Designing a minibinder against a bacterial acetyltransferase

Target acetyltransferase: MISLVQPGDAFLIPGLCSLLKDAVDGGASVGFLAPLSMEDANQYWQQVFPALQSGLYLWVAIKDEKIVGSVQLALCGKQNGQHRAEIQKLFVLREYRGQGVSSKLMKAAENFAFQLGRSLLVLDTEAGSDAELIYLHSGWKAAGSIPDYAKSPNGELRPTVYYYKFIQPNV

Starting minibinder: SETPEERDLWIAVELLRLLKEAKARYAASGSEDDAAKVGELKDYLAWFEDLSEARAEFERQEQ

In silico complex, binder last:
């Protein structure tokens, strides 16, 4: 089940911490170094929740009564950028991969962005990652690669590629 | 140049190839990292509505 998180749903934070730790310790390049402590994971989510529904939106996927995935949609707040948003921090618990969770999360974020009048989506991912194949499959286009953009969880500098997608009415 | 349908077929076939390789590495290592890679690739393949043509093409290329 995919659910949009409300600012008052802070009871989800422990499960979200486990999800973030799993992703980072599993090699996801999402702004953290491995190993990720539960204290650092908690600090991150404590910063996210006050921003929810004030330009930041969070979905969770729930299976077996636990959080198995999440994704964020960040709206551009600039006067000249009201048409765009960024999809970020797509996570799926390693144990729950291969069950279609990531595609459902992305679909939820894209549909919501469209309903809010956002027509241009942006994301970034590690250049050379297998994830690029799935973004190409789902209609994203590469905008370019930036060398040494971010450290992977092991501390090694890696290039980042930006992708963009113009979204269509839901059919 | 490729049509969108041809590119999509190529992507699915490539993911199937990567999955076969990842499964072999996991079978040899038993490691958590290799298991996670197998799961990741299975998750990418789950984005496709139908893999039958890609599976057939993958089998042809393996011969």
């Amino acid at each position: 089940m995919i659910s949009l998180v409300q600012p008052g749903d802070a009871f989800l934070i422990p499960g979200l911490c486990s999800l973030l730790k799993d992703a980072v310790d599993g090699g996801a390049s999402v702004g953290f170094l491995a190993p990720l402590s539960m204290e650092d994971a908690n600090q991150y989510w404590q910063q996210v929740f006050p921003a929810l529904q004030s330009g930041l939106y969070l979905w969770v996927a729930i299976k077996d009564e636990k959080i198995v995935g999440s994704v964020q949609l960040a709206l551009c707040g600039k006067q000249n950028g009201q048409h765009r948003a960024e999809i970020q921090k797509l996570f799926v618990l390693r144990e729950y991969r291969g069950q279609g969770v990531s595609s459902k999360l992305m679909k939820a974020a894209e549909n919501f962005a469209f309903q809010l009048g956002r027509s241009l989506l942006v994301l970034d991912t590690e250049a050379g990652s297998d994830a690029e194949l799935i973004y190409l499959h789902s209609g994203w286009k590469a905008a370019g690669s930036i060398p040494d953009y971010a450290k992977s969880p092991n501390g090694e500098l890696r290039p980042t590629v930006y992708y963009y997608k113009f979204i269509q009415p839901n059919v | 140049s490729e049509t969108p349908e041809e590119r999509d077929l190529w992507i699915a076939v490539e993911l199937l190839r990567l999955l076969k390789e990842a499964k072999a590495r996991y079978a040899a290592s038993g490691s958590e990292d290799d298991a996670a890679k197998v799961g990741e690739l299975k998750d990418y393949l789950a984005w496709f509505e139908d893999l039958s043509e890609a599976r057939a093409e993958f089998e042809r290329q393996e011969q």

All structures and outcomes described here were predicted by computation and judged at the interface, rather than measured.

1. The first candidate combined E40A and D43E in the binder's second helix, and the modelled interaction became far weaker. E40 had sat near the target's like-charged D130, while D43 had hydrogen-bonded to target S102 and the G98 backbone. No reliable complex emerged, and neither replacement could be blamed individually.

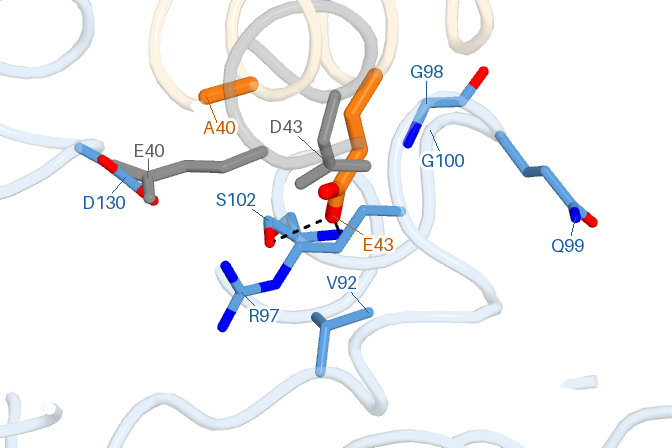
Binder replacements E40A and D43E near target R97, G98, S102 and D130, with old side chains gray, new ones orange and target residues blue. Only one of the repeated predictions is pictured each time, with dashes for its possible hydrogen bonds; the text follows the consensus of the predictions, so the two can differ.

2. E40K, made alone on the starting sequence, also greatly weakened the modelled interaction. A positive charge beside target D130 might have been expected to turn repulsion into attraction, yet the binder found no dependable placement. The contacts did not explain why.

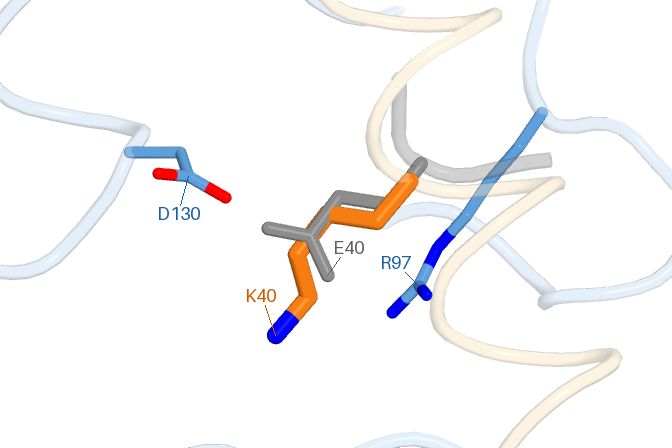
E40K with target R97 and D130.

3. With W47H in the second helix, the modelled interaction was much weaker. The tryptophan had hydrogen-bonded to target S102 and lain against S103, M106, I134 and S138. The new pose was uncertain, probably because a smaller, more polar ring could not cover that surface.

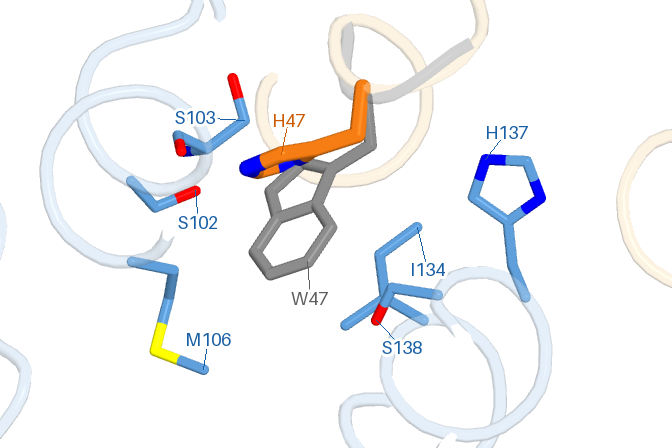
W47H, overlaid on the parent's pose, with target S102, M106 and I134.

4. F48N, in the loop after that helix, weakened the modelled interaction sharply. The phenyl ring had rested on target I134 and H137, and the asparagine variant could not be placed reliably. A short amide was presumably a poor substitute for that nonpolar cover.

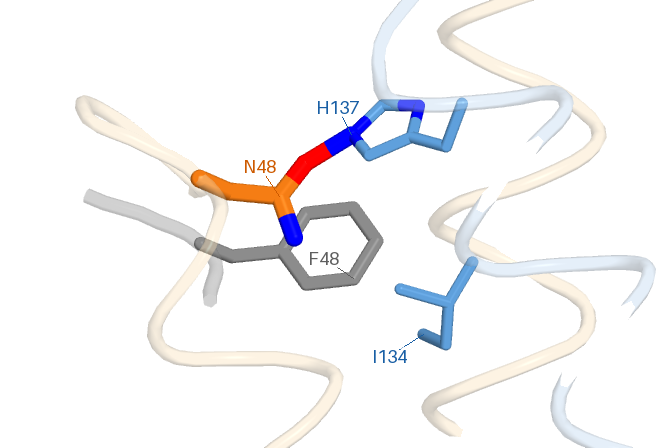
F48N with target I134 and H137.

5. The modelled interaction became plainly weaker with K37R in the second helix. Arginine kept lysine's salt bridge to target D130, but binder L41 lost touch with D130 and binder D43 lost its hydrogen bond to S102. New hydrogen bonds to target Q99 and H137 evidently did not compensate, suggesting that the bulkier group had shifted the helix unfavorably.

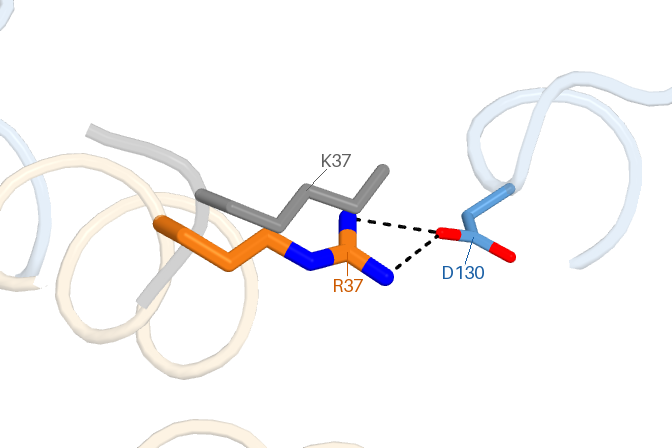
K37R with target D130.

6. Pairing I11T in the first helix with K37N left the modelled interaction far weaker. I11 had nestled against target L133, L136 and H137, and K37 had paired with D130. No trustworthy pose remained, and either the reduced hydrophobic bulk or the missing charge could have been responsible.

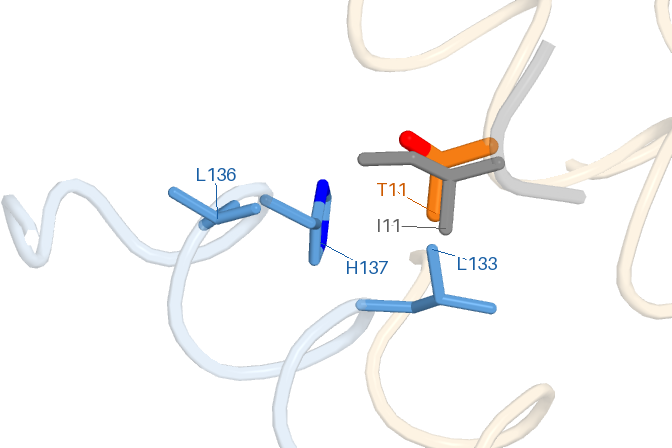
I11T with target L133, L136 and H137.

7. E32G, in the second helix, left the modelled interaction essentially unchanged. Neither residue made lasting contact with the target, although binder D43 traded its hydrogen bond to S102 for one to the Q99 backbone. The starting design remained the parent sequence.

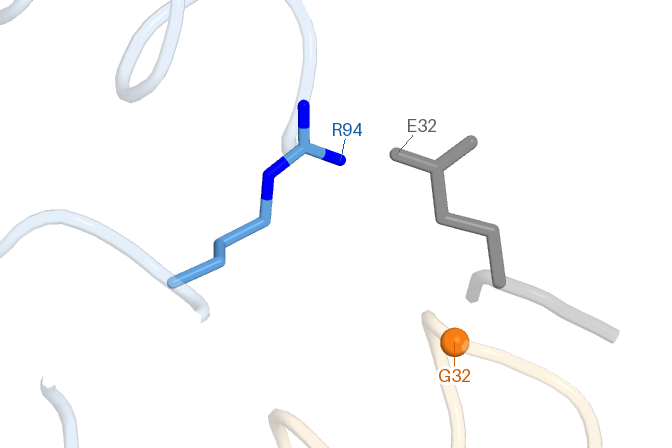
E32G with target R94.

8. A46S, further along the same helix, made the modelled interaction stronger. Alanine had only grazed target G100 and S103, whereas serine settled against G98 and hydrogen-bonded to the G100 backbone. A small hydroxyl seemed well suited to this glycine-rich loop, where the main chain is accessible. Although binder F48 slipped off I134, this candidate became the parent sequence.

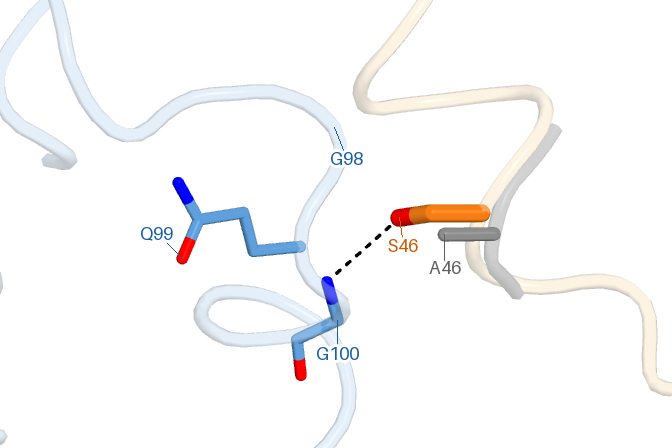
A46S with target G98, Q99 and G100.

9. With L18K in the first helix, the modelled interaction strengthened. Leucine had scarcely reached target D130 and L133. Lysine lay against both and formed a salt bridge with D130, its long hydrocarbon stem and charged tip apparently suiting these adjacent nonpolar and acidic residues. Binder F48 also regained I134, and K18 was carried forward alongside S46.

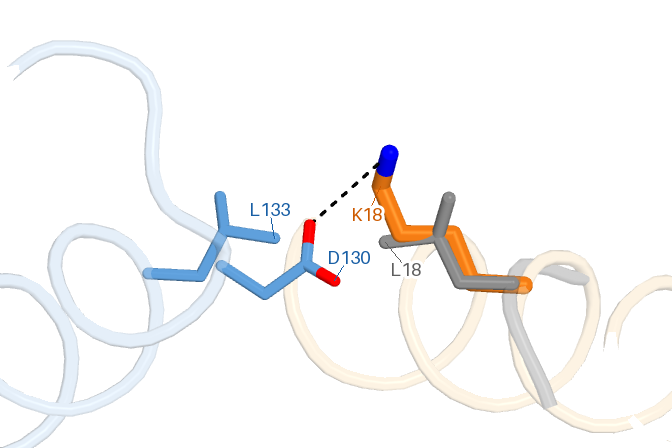
L18K with target D130 and L133.

10. The combination of I11M and E40F produced a far weaker modelled interaction, with no well-defined complex. Flexible methionine may have fitted target L133, L136 and H137 less well than branched isoleucine, or phenylalanine may have been unsuitable beside D130. Their effects could not be separated.

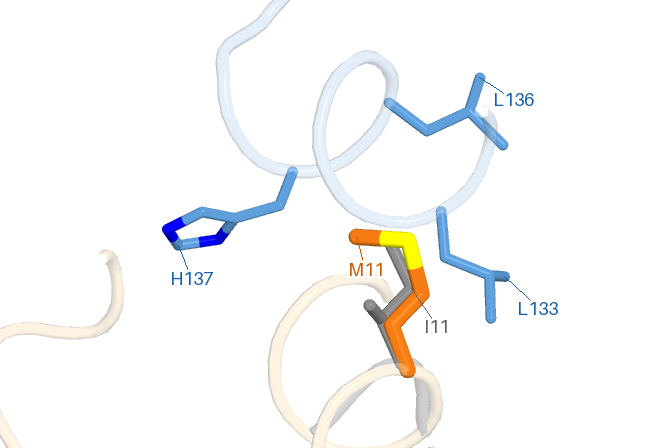
I11M, overlaid on the parent's pose, with target L133, L136 and H137.

11. A36D, in the second helix, made little difference to the modelled interaction. Alanine had merely brushed target R94 and R97, while aspartate formed a salt bridge with R94. Such pairs can be worth little when water competes for both charges, which may have applied here. The parent sequence stayed as it was.

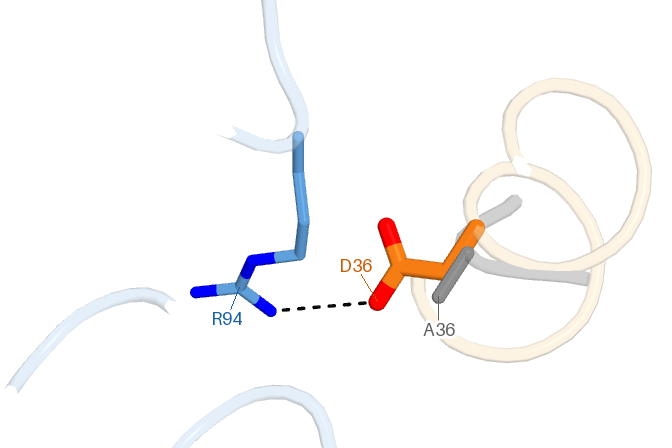
A36D with target R94.

12. When A36D was joined by D43E, the modelled interaction grew stronger. D36 again paired with target R94. D43 had hydrogen-bonded to S102 and the G98 backbone; the longer glutamate kept those bonds and also reached the backbone of Q99, V101 and S102, probably accepting hydrogen bonds from main-chain amides. Since A36D alone had been neutral, the gain most likely came from E43, which also cast suspicion on E40A in the first candidate. Both replacements entered the parent sequence.

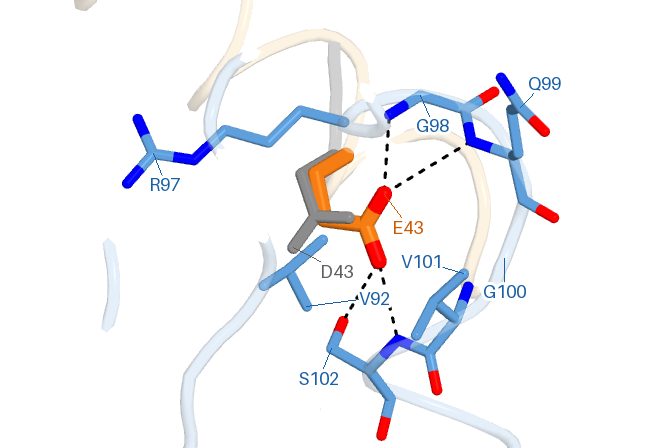
D43E with target R97, G98, Q99, V101 and S102.

13. F48E greatly weakened the modelled interaction. Glutamate still touched target H137 and hydrogen-bonded to it, but phenylalanine's contact with I134 vanished, as did binder D8's hydrogen bond to H137. A new bond between the binder's D36 backbone and target R97 did not rescue it. Together with F48N, this suggested that the position needed a nonpolar side chain.

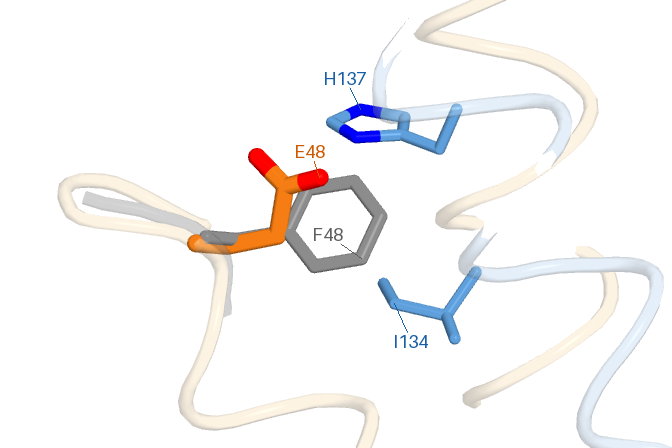
F48E with target I134 and H137.

14. The modelled interaction was much weaker with D8S in the first helix plus E43L. D8 had hydrogen-bonded to target H137, and E43 had gripped the backbone from G98 to S102. The complex became uncertain. Serine may have been too short and a leucine side chain cannot hydrogen-bond, but this candidate did not distinguish the two effects.

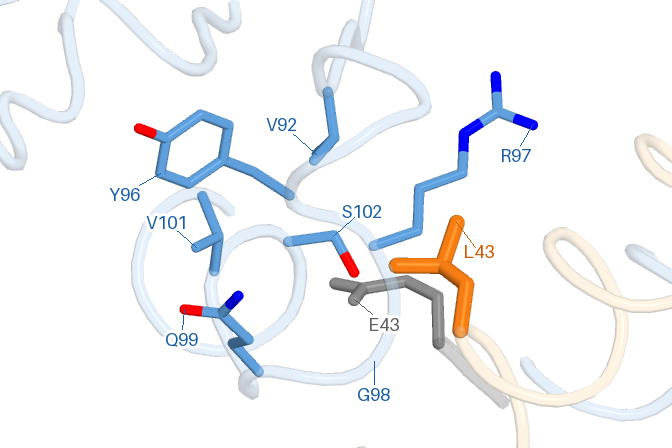
E43L with target R97, G98, Q99, V101 and S102.

15. E43D together with W47Q weakened the modelled interaction by a wide margin. Aspartate retained hydrogen bonds to target G98 and S102 but lost those to the backbone of Q99, V101 and S102. Glutamine touched only S103 and I134, giving up tryptophan's contacts with S102, M106, H137 and S138. Binder S46 also lost its bond to G100. Both smaller side chains plausibly contributed.

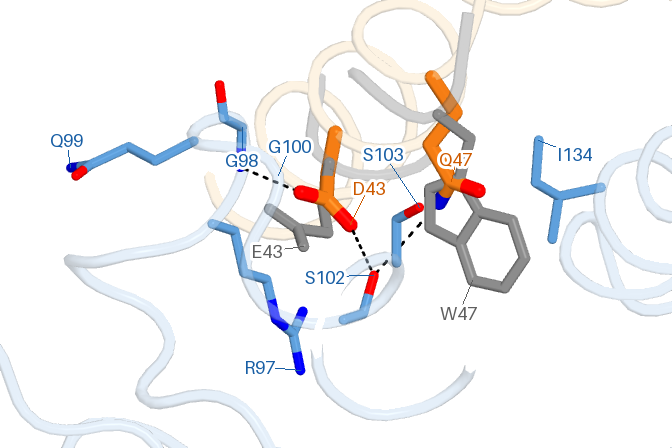
E43D and W47Q with target G98, Q99, S102, S103 and I134.

16. After D36N, the modelled interaction was about the same. The salt bridge to target R94 disappeared, and asparagine only skimmed G26, R94 and R97. This agreed with the earlier sign that the charge pair added little. The parent sequence kept D36.

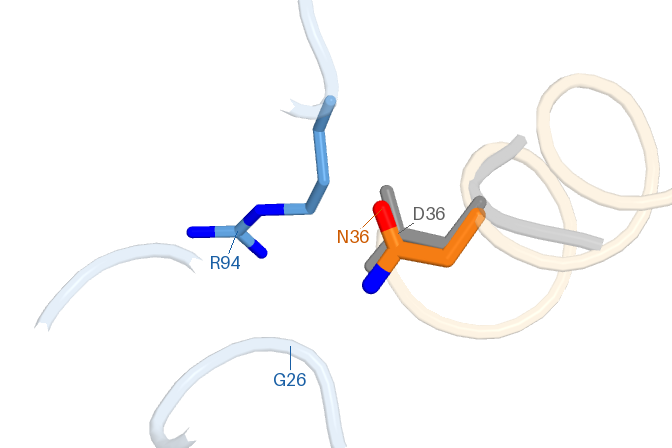
D36N with target G26 and R94.

17. Reversing the charge with E43K made the modelled interaction far weaker and left the binder without a credible pose. Lysine cannot accept hydrogen bonds from backbone amides as glutamate apparently had, and it would also bring a positive charge close to target R97.

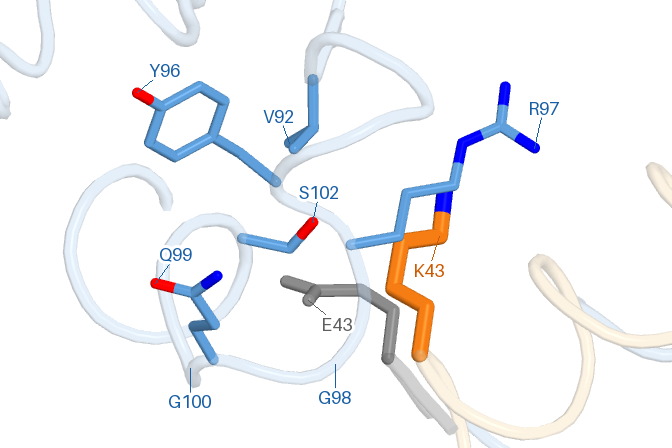
E43K with target R97, G98, Q99 and S102.

18. E43L on its own gave a much weaker modelled interaction, again with no reliable placement. Leucine offered similar bulk but no partner for the target's polar backbone around G98 to S102. This replacement was therefore enough to account for the loss in candidate 14, leaving the effect of D8S unknown.

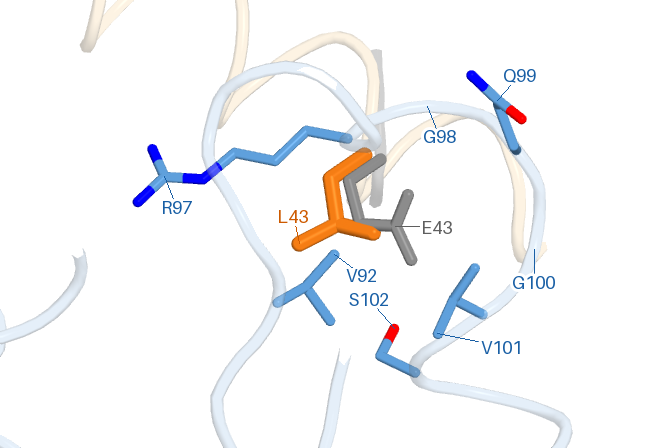
E43L with target G98, Q99, V101 and S102.

The best design was candidate 12, carrying L18K, A36D, D43E and A46S. Its modelled interaction was far stronger than that of the starting design, and its interface was predicted with confidence.

Final minibinder: SETPEERDLWIAVELLRKLKEAKARYAASGSEDDADKVGELKEYLSWFEDLSEARAEFERQEQ

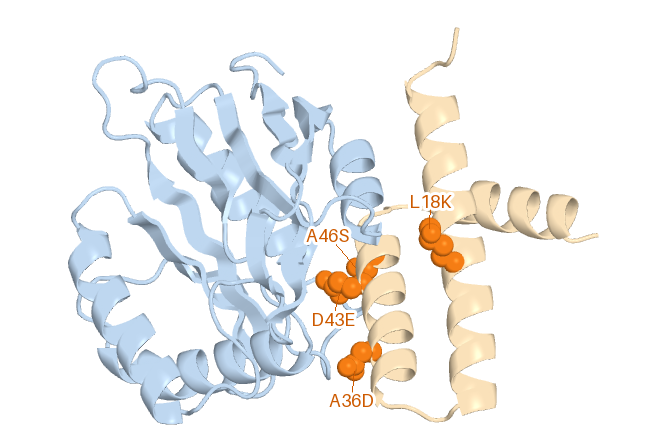
The final complex, with the target pale blue, the binder pale orange and side chains that differ from the start shown as orange spheres.

Against this target, the predictions favored polar partners for the backbone around G98 to S102: a glutamate at binder position 43, long enough to reach along it, and a small hydroxyl at 46. On the neighboring helical surface they favored large aromatics, with W47 spanning target M106 and I134, and F48 covering I134 and H137. Near target D130 they favored lysines at binder positions 18 and 37. Binder D8, W10, I11, L15, L41 and Y44 completed the contact with the target from D130 to H137, though none was tested alone.

The predictions disfavored leucine or lysine at 43, smaller polar residues at 47 or 48, and arginine at 37. Every candidate that replaced E40 fared badly despite that residue's proximity to D130, although only E40K was tested alone. Positions 32 and 36, near target R94, tolerated the replacements tried, and a salt bridge from 36 brought no clear predicted gain.